The target is the regulatory protein RecX from Actinomycetota, in a sequence that may be only one domain of it. RecX proteins are best known as modulators of the recombinase RecA.

Target sequence: MSDDAYEAALRALHHRDRTELEIEEQLRARGFSDDDCSRALETLRRTGLVDDERFARSRASSLSERGAGNTLIRARLAEAGVASDLVDGALDAVEEEVARARRIVERRGASPKTARYLYGKGFSDEAIRTVIAEDDSGELG

The starting design is a helical minibinder of 65 residues.

Starting binder sequence: MSDLTPEEEAERLFHLFKEAFEQNGLEASDLELAMIAYALVKAGGSANSSVVAVVLKKEKEKAAQ

Here is the predicted structure of the unmutated complex.
Amino acid sequence: MSDDAYEAALRALHHRDRTELEIEEQLRARGFSDDDCSRALETLRRTGLVDDERFARSRASSLSERGAGNTLIRARLAEAGVASDLVDGALDAVEEEVARARRIVERRGASPKTARYLYGKGFSDEAIRTVIAEDDSGELG
Amino acid sequence: MSDLTPEEEAERLFHLFKEAFEQNGLEASDLELAMIAYALVKAGGSANSSVVAVVLKKEKEKAAQ
Repeated sequence: MSDDAYEAALRALHHRDRTELEIEEQLRARGFSDDDCSRALETLRRTGLVDDERFARSRASSLSERGAGNTLIRARLAEAGVASDLVDGALDAVEEEVARARRIVERRGASPKTARYLYGKGFSDEAIRTVIAEDDSGELG
Repeated sequence: MSDLTPEEEAERLFHLFKEAFEQNGLEASDLELAMIAYALVKAGGSANSSVVAVVLKKEKEKAAQ
């Protein structure tokens, strides 16, 4: 093993931003002790090189811009180990799910095909029902 | 005398590099600066004006290409 834990963590971060959990899992997988992992994470945290809140906000923003709904965004952030309060904060910072879904319906039309598309992108059942119902009443035009 | 771990010494050097790059209008990511700082600490380097000046000179040459 030629790298210490801190150097290994810096190399992992070089590929992309990561959460504390992701770094810890990579370091443990390489056989570093709990103490080594803790020391590396302390320094990474103090320097801002790892920051779960920044990760959550950036990842939520990126996923929403690519058309992901909130169910998918929550699942991806939780899988990365982001605490639930940080997930909530990140979602509060992106445009509301219904508004994002409405724009998709405006472009694609309110149809069963568009509803399936929205489900596949991880939009909540409530958001999908809301925007489809709006179009049935003629409110979207 | 320094009682700092290599990580703590690298953190100090990282902040010196950030300040120096900003003052000279150079762009580098925090991660790039942290990697340079740690590599120098592991090689026995320490935070001083000569080490910072050498790194600045190399980065200015790279930016001019």

Two binder helices make the contact. On the first, Glu7 packs on target residues Tyr6 and Thr43, Glu11 forms a salt bridge with target Arg46 and packs on Thr47, and Phe14 also packs on Thr47. On the second, Leu31 sits on a greasy patch of target Leu10, Leu13, His14 and Leu49. Ala34 lies against Leu49, and Met35 against Leu10 and His14. Tyr38 hydrogen-bonds to target Asp4 and packs on Asp4, Tyr6 and Glu7, while Lys42 forms salt bridges with Asp4 and Glu7. The target side is thus mostly helix surface, with Asp4 and Leu49 in loops.

Everything said here about structure and binding is computed: a structure prediction model scored each interface, and nothing was measured. Each design changes the best one so far, called the reference.

**Design 1: tyrosine 38 to arginine**

This mutation falls on the second binder helix. Tyr38 hydrogen-bonds to target Asp4 and packs on Asp4, Tyr6 and Glu7. Arginine replaces a polar aromatic ring with a long, positively charged chain, facing a target patch that holds two acids.

With tyrosine 38 to arginine, binding is predicted to weaken, and by a large margin. The starting design remains the reference. The model does not settle on a position for Arg38, so its contacts cannot be read. Charge attraction to Asp4 and Glu7 apparently does not make up for the lost aromatic ring.

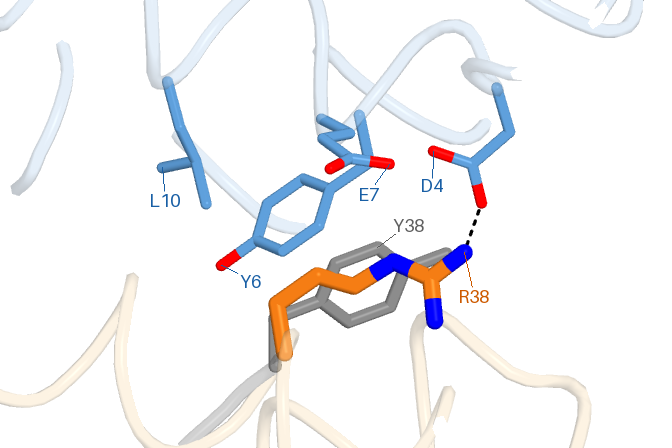
Close-up of tyrosine 38 to arginine, with the old side chain in gray, the new one in orange and target residues Asp4, Tyr6, Glu7 and Leu10 in blue. Here and below, any dashes link polar atoms that lie close in one sampled model; the text follows the consensus of the predictions, so the two can differ.

**Design 2: leucine 31 to arginine**

Leu31, also on the second helix, packs on target Leu10, Leu13, His14 and Leu49. The mutation puts a positive charge where a greasy side chain was.

The leucine 31 to arginine mutant is predicted to bind the target far less avidly than the reference, which stays unchanged. Arg31 has no reliable modelled placement. The likely reason is that a charged group is poorly suited to a patch built largely from leucines.

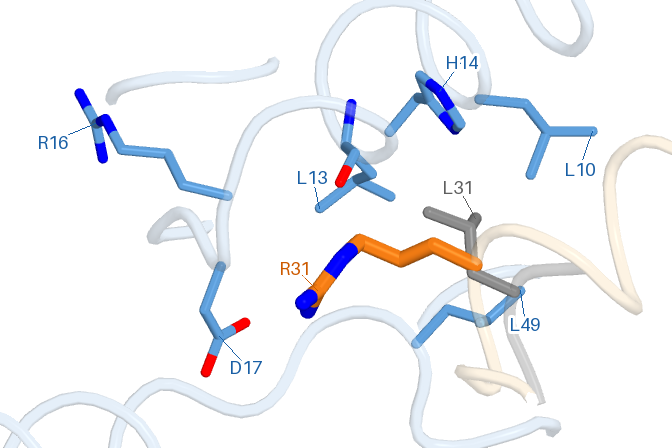
Close-up of leucine 31 to arginine, with target residues Leu10, Leu13, His14 and Leu49 among those drawn.

**Design 3: leucine 31 to alanine**

The same position is tested again, this time with a side chain that stays nonpolar but is much smaller. The contacts at stake are the same four: target Leu10, Leu13, His14 and Leu49.

The effect of leucine 31 to alanine on binding is detrimental by prediction, a plain loss though not as severe a verdict as the arginine received. The reference does not change. Ala31 is not confidently placed either. Alanine probably offers too little surface to cover this patch, which suggests that size matters here as well as greasiness.

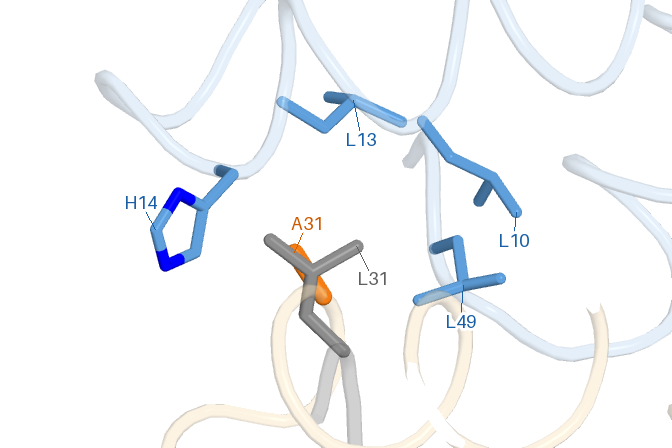
Close-up of leucine 31 to alanine, with target residues Leu10, Leu13, His14 and Leu49.

**Design 4: glutamate 7 to methionine**

Glu7 sits near the start of the first binder helix and packs on target Tyr6 and Thr43. Methionine is of similar length but carries no charge.

What glutamate 7 to methionine produces, where the target is concerned, is tighter predicted binding, a plain gain. This design becomes the reference. Met7 keeps Tyr6 and Thr43 and adds packing on target Arg39 and Ala40. A flexible, uncharged side chain seems to suit this surface better than an acid does.

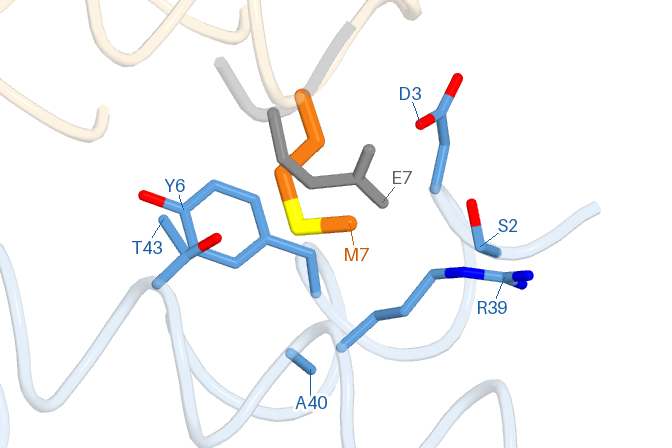
Close-up of glutamate 7 to methionine, with target residues Tyr6, Arg39, Ala40 and Thr43 among those drawn.

**Design 5: tyrosine 38 to phenylalanine**

Back on the second helix, this mutation keeps the aromatic ring of Tyr38 and removes only its hydroxyl. In the reference, Tyr38 packs on target Tyr6 and Glu7; the starting model also shows its hydrogen bond to Asp4.

The tyrosine 38 to phenylalanine variant is predicted to lose affinity for the target, plainly but not drastically. The reference stands. Phe38 has no dependable position in the model. Since the ring is retained, the polar hydroxyl is the likely missing piece, and arginine's failure to substitute for tyrosine fits a need for both features.

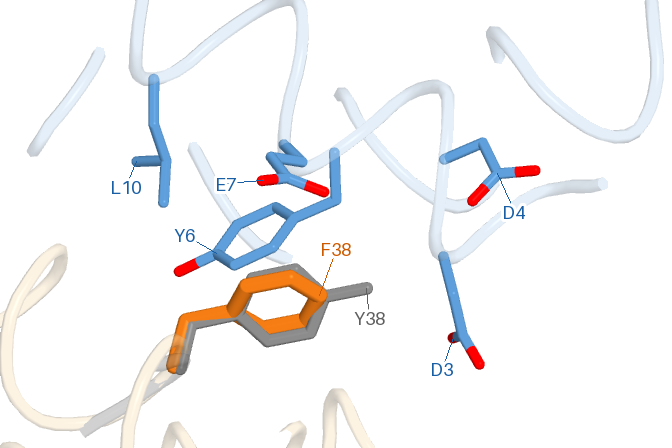
Close-up of tyrosine 38 to phenylalanine, with target residues Asp4, Tyr6, Glu7 and Leu10 among those drawn.

**Design 6: leucine 31 to isoleucine**

Position 31 now receives a side chain of the same size and similar greasiness, but branched differently. Leu31 still packs on target Leu10, Leu13, His14 and Leu49.

Variant leucine 31 to isoleucine is annotated as affinity-enhancing, by prediction, with a plain gain. It becomes the reference. Ile31 keeps Leu13, His14 and Leu49 but gives up Leu10, which binder Ala34 now packs on. Phe14 also gains packing on Leu49. The shape of isoleucine may let its neighbors share the patch better, though the contacts alone do not prove it.

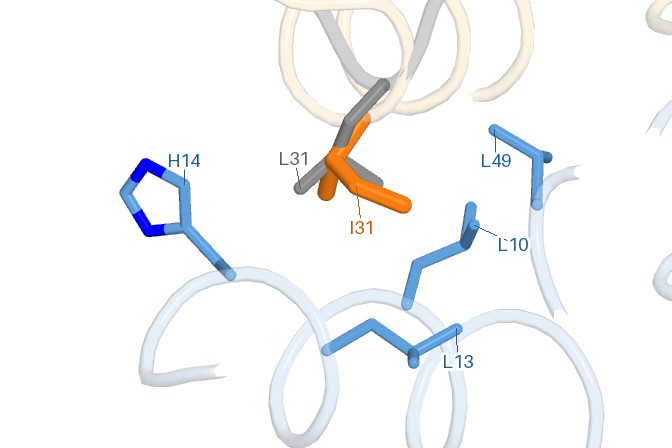
Close-up of leucine 31 to isoleucine, with target residues Leu10, Leu13, His14 and Leu49.

**Design 7: alanine 10 to serine**

Ala10 is on the first helix and has no steady contact with the target. Serine adds a small hydroxyl.

With alanine 10 to serine, predicted binding holds steady, and the reference is kept. Ser10 makes only a faint contact with target Tyr6. A brush this light would not be expected to count for much.

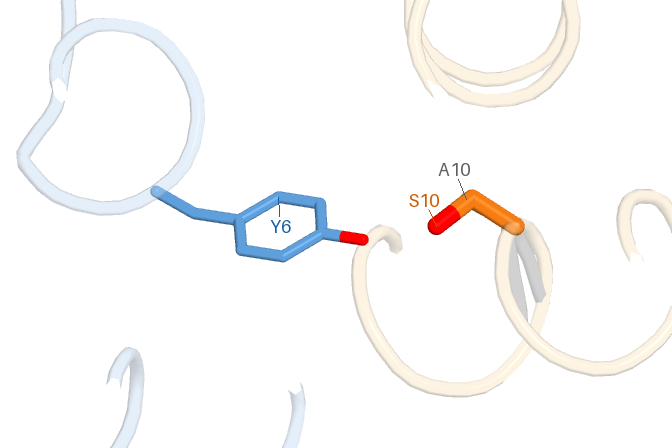
Close-up of alanine 10 to serine, with target residue Tyr6.

**Design 8: alanine 34 to glycine**

Ala34 lies on the second helix, where it packs on target Leu10 and Leu49. Glycine removes its only side-chain carbon.

The alanine 34 to glycine mutant should, by prediction, bind the target less avidly than the reference, a plain loss. The reference is unchanged. Gly34 only grazes Leu10 and Leu49, and although binder Tyr38 picks up packing on Leu10, that does not rescue the design. The lost methyl group is the probable cause; glycine also tends to loosen helices.

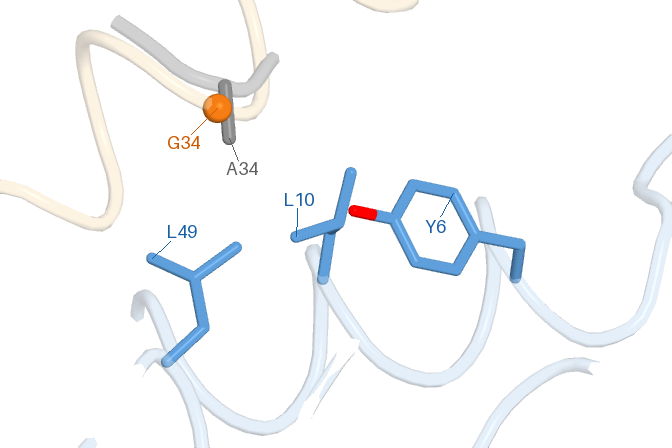
Close-up of alanine 34 to glycine, with target residues Tyr6, Leu10 and Leu49.

**Design 9: alanine 34 to phenylalanine**

The opposite change is made at the same place: the small methyl that packs on target Leu10 and Leu49 gives way to a large aromatic ring.

The effect of alanine 34 to phenylalanine on binding is predicted to be strongly detrimental, and the reference carries on. The model finds no trustworthy placement for Phe34. The ring is probably too bulky for the space; with glycine also losing, alanine looks close to the right size.

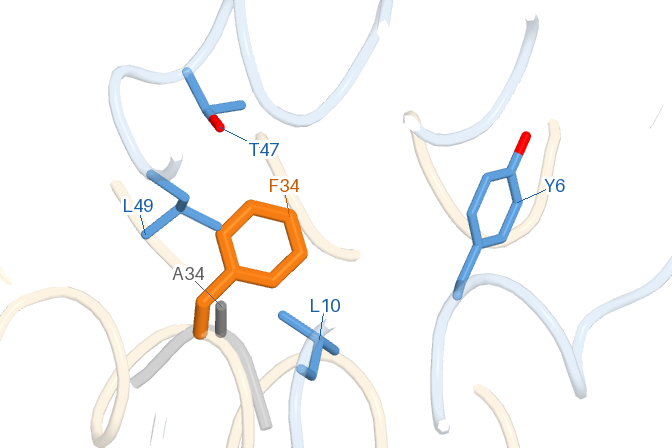
Close-up of alanine 34 to phenylalanine, with target residues Tyr6, Leu10, Thr47 and Leu49.

**Design 10: methionine 35 to tryptophan**

Met35 is the next residue along the second helix and packs on target Leu10 and His14. Tryptophan is larger, rigid and aromatic.

What methionine 35 to tryptophan produces, where the target is concerned, is much weaker predicted binding. The reference remains in place. Trp35 packs on Leu10, Glu7 and Arg11 but loses His14. Around it, Glu11 gains Thr43 and Tyr38 gains Leu10, while Tyr38 loses its packing on Asp4 and Lys42 loses its salt bridge with Glu7. The bulk of tryptophan probably disturbs these neighbors, at a cost the new contacts do not repay.

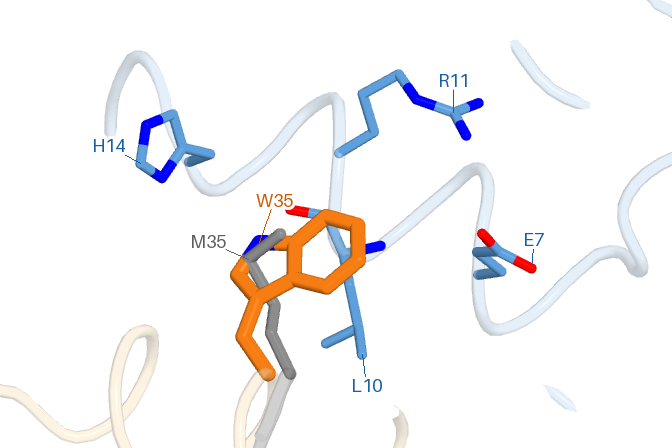
Close-up of methionine 35 to tryptophan, with target residues Glu7, Leu10, Arg11 and His14.

**Design 11: phenylalanine 17 to leucine**

Phe17 is on the first helix and has no steady contact with the target. Leucine is also greasy, but smaller and not aromatic.

The phenylalanine 17 to leucine variant is predicted to gain affinity for the target, plainly, and it becomes the reference. Leu17 makes no steady target contact either, so the interface does not explain the gain. An indirect effect through the binder's own packing is possible but not shown.

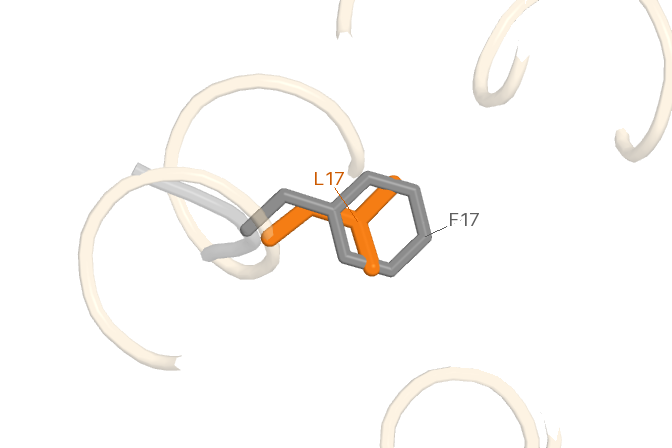
Close-up of phenylalanine 17 to leucine, where no target residue is close enough to be drawn.

**Design 12: histidine 15 to tyrosine**

His15, on the first helix, makes only slight contact with target Thr47. Tyrosine offers a larger ring.

Variant histidine 15 to tyrosine is annotated as affinity-preserving, again by prediction, and the reference is retained. Tyr15 does pack on Thr47. This extra contact, apparently at the margin of the interface, brings no visible benefit.

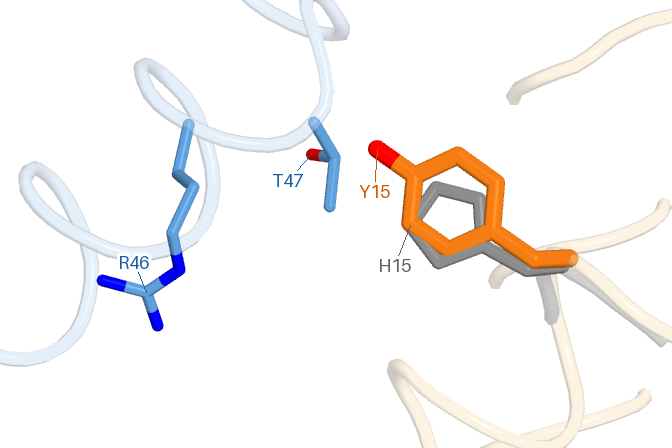
Close-up of histidine 15 to tyrosine, with target residues Arg46 and Thr47.

**Design 13: alanine 10 to serine, again**

The earlier serine mutation returns, now on a reference that also carries Leu17. Ala10 still has no steady target contact.

With alanine 10 to serine in this setting, binding is again predicted to hold steady, and the reference does not move. Ser10 once more just reaches Tyr6. The position looks tolerant of this small polar change in both backgrounds.

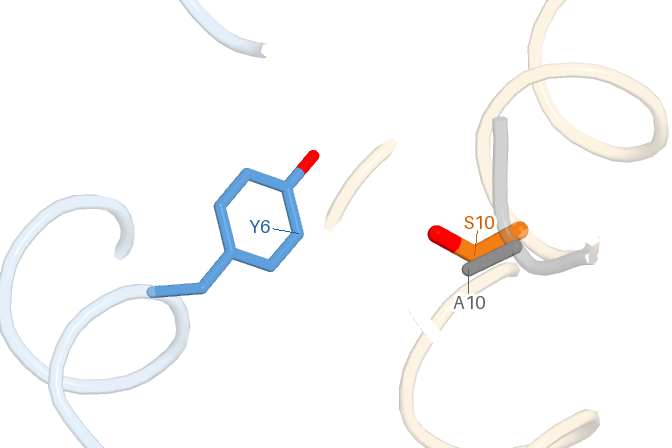
Close-up of alanine 10 to serine in the later reference, with target residue Tyr6.

**Design 14: glutamate 32 to aspartate**

Glu32, on the second helix, has only marginal contact with target His14. Aspartate keeps the negative charge on a shorter side chain.

The glutamate 32 to aspartate mutant should, by prediction, bind the target just as the reference does, so the reference stays. Asp32 forms a hydrogen bond to His14, but Ala34 loses its packing on Leu10. The two changes may offset each other.

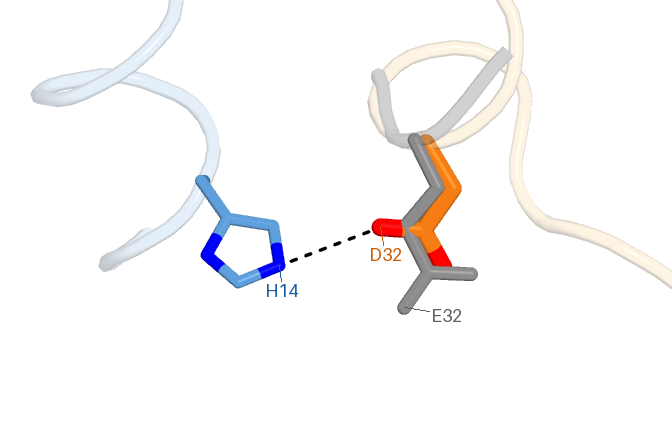
Close-up of glutamate 32 to aspartate, with target residue His14.

**Design 15: glutamate 11 to aspartate**

Glu11, on the first helix, forms a salt bridge with target Arg46 and packs on Arg46 and Thr47. Aspartate again keeps the charge and shortens the reach.

The effect of glutamate 11 to aspartate on binding is predicted to be detrimental, and the drop is large. The reference holds. Asp11 keeps the salt bridge and the packing on Thr47 but no longer packs on Arg46. Nearby, Met7 loses Thr43 and Phe14 loses Thr47. The shorter side chain probably costs packing that the charge alone cannot replace.

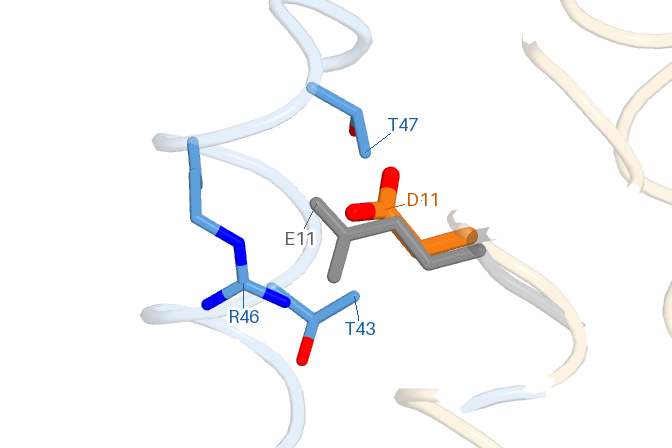
Close-up of glutamate 11 to aspartate, with target residues Thr43, Arg46 and Thr47.

**Design 16: methionine 7 to arginine**

Met7 now packs on target Tyr6 and Thr43. Arginine is longer and positively charged.

What methionine 7 to arginine produces, where the target is concerned, is weaker predicted binding, a plain loss, and the reference is not replaced. Arg7 packs on Tyr6, Arg39 and Thr43 and hydrogen-bonds to Thr43. Glu11 gains Thr43 but loses its packing on Arg46, and Ala34 loses Leu10. More contacts at position 7 do not help here; placing a positive charge near target Arg39 is a plausible drawback.

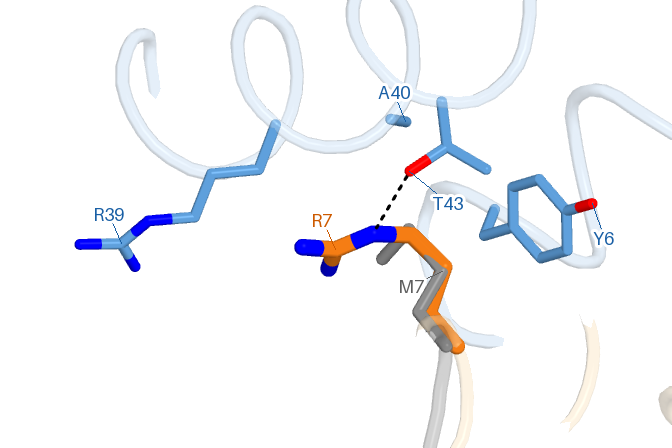
Close-up of methionine 7 to arginine, with target residues Tyr6, Arg39, Ala40 and Thr43.

**The best design**

The best design overall is the reference left by design 11. It carries three mutations: glutamate 7 to methionine, leucine 31 to isoleucine and phenylalanine 17 to leucine. Its predicted binding is far better than that of the starting design, and its interface is modelled with confidence.

Final binder sequence: MSDLTPMEEAERLFHLLKEAFEQNGLEASDIELAMIAYALVKAGGSANSSVVAVVLKKEKEKAAQ

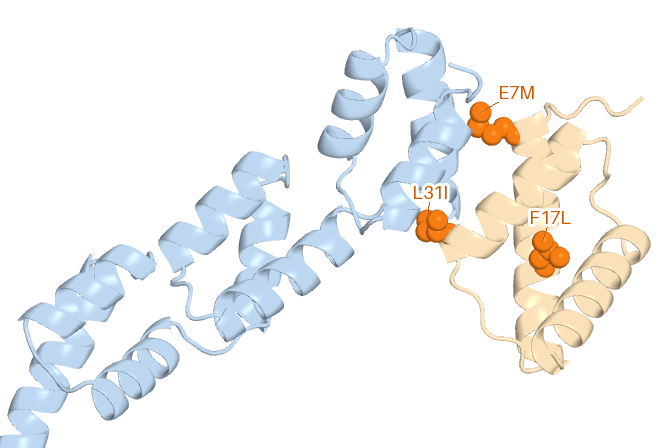
The whole final complex, with the target in pale blue, the binder in pale orange and the side chains that differ from the start as orange spheres.

**What this target wants from a binder**

The predictions favor a greasy second helix with a polar end. Position 31 needs a mid-sized, branched nonpolar side chain against target Leu13, His14 and Leu49: isoleucine is preferred to leucine, alanine is too small and arginine fares badly. Position 34 wants alanine, since both glycine and phenylalanine lose. At 35, methionine is favored over tryptophan, the only alternative tried. Position 38 calls for tyrosine, with both ring and hydroxyl, near target Asp4, Tyr6 and Glu7. Lys42 complements the target's acids there, though it was never varied.

On the first helix, position 7 favors uncharged, flexible methionine over either glutamate or arginine. Position 11 wants the full length of glutamate to pair with and pack on target Arg46. Phe14 packs on Thr47 but is untested. Positions 10, 15 and 32 tolerate the changes tried, and leucine at 17 helps for reasons the contacts do not reveal.

What to avoid, on these predictions, is charge on the leucine patch, bulk at 34 or 35, and counting contacts as if each one were a gain.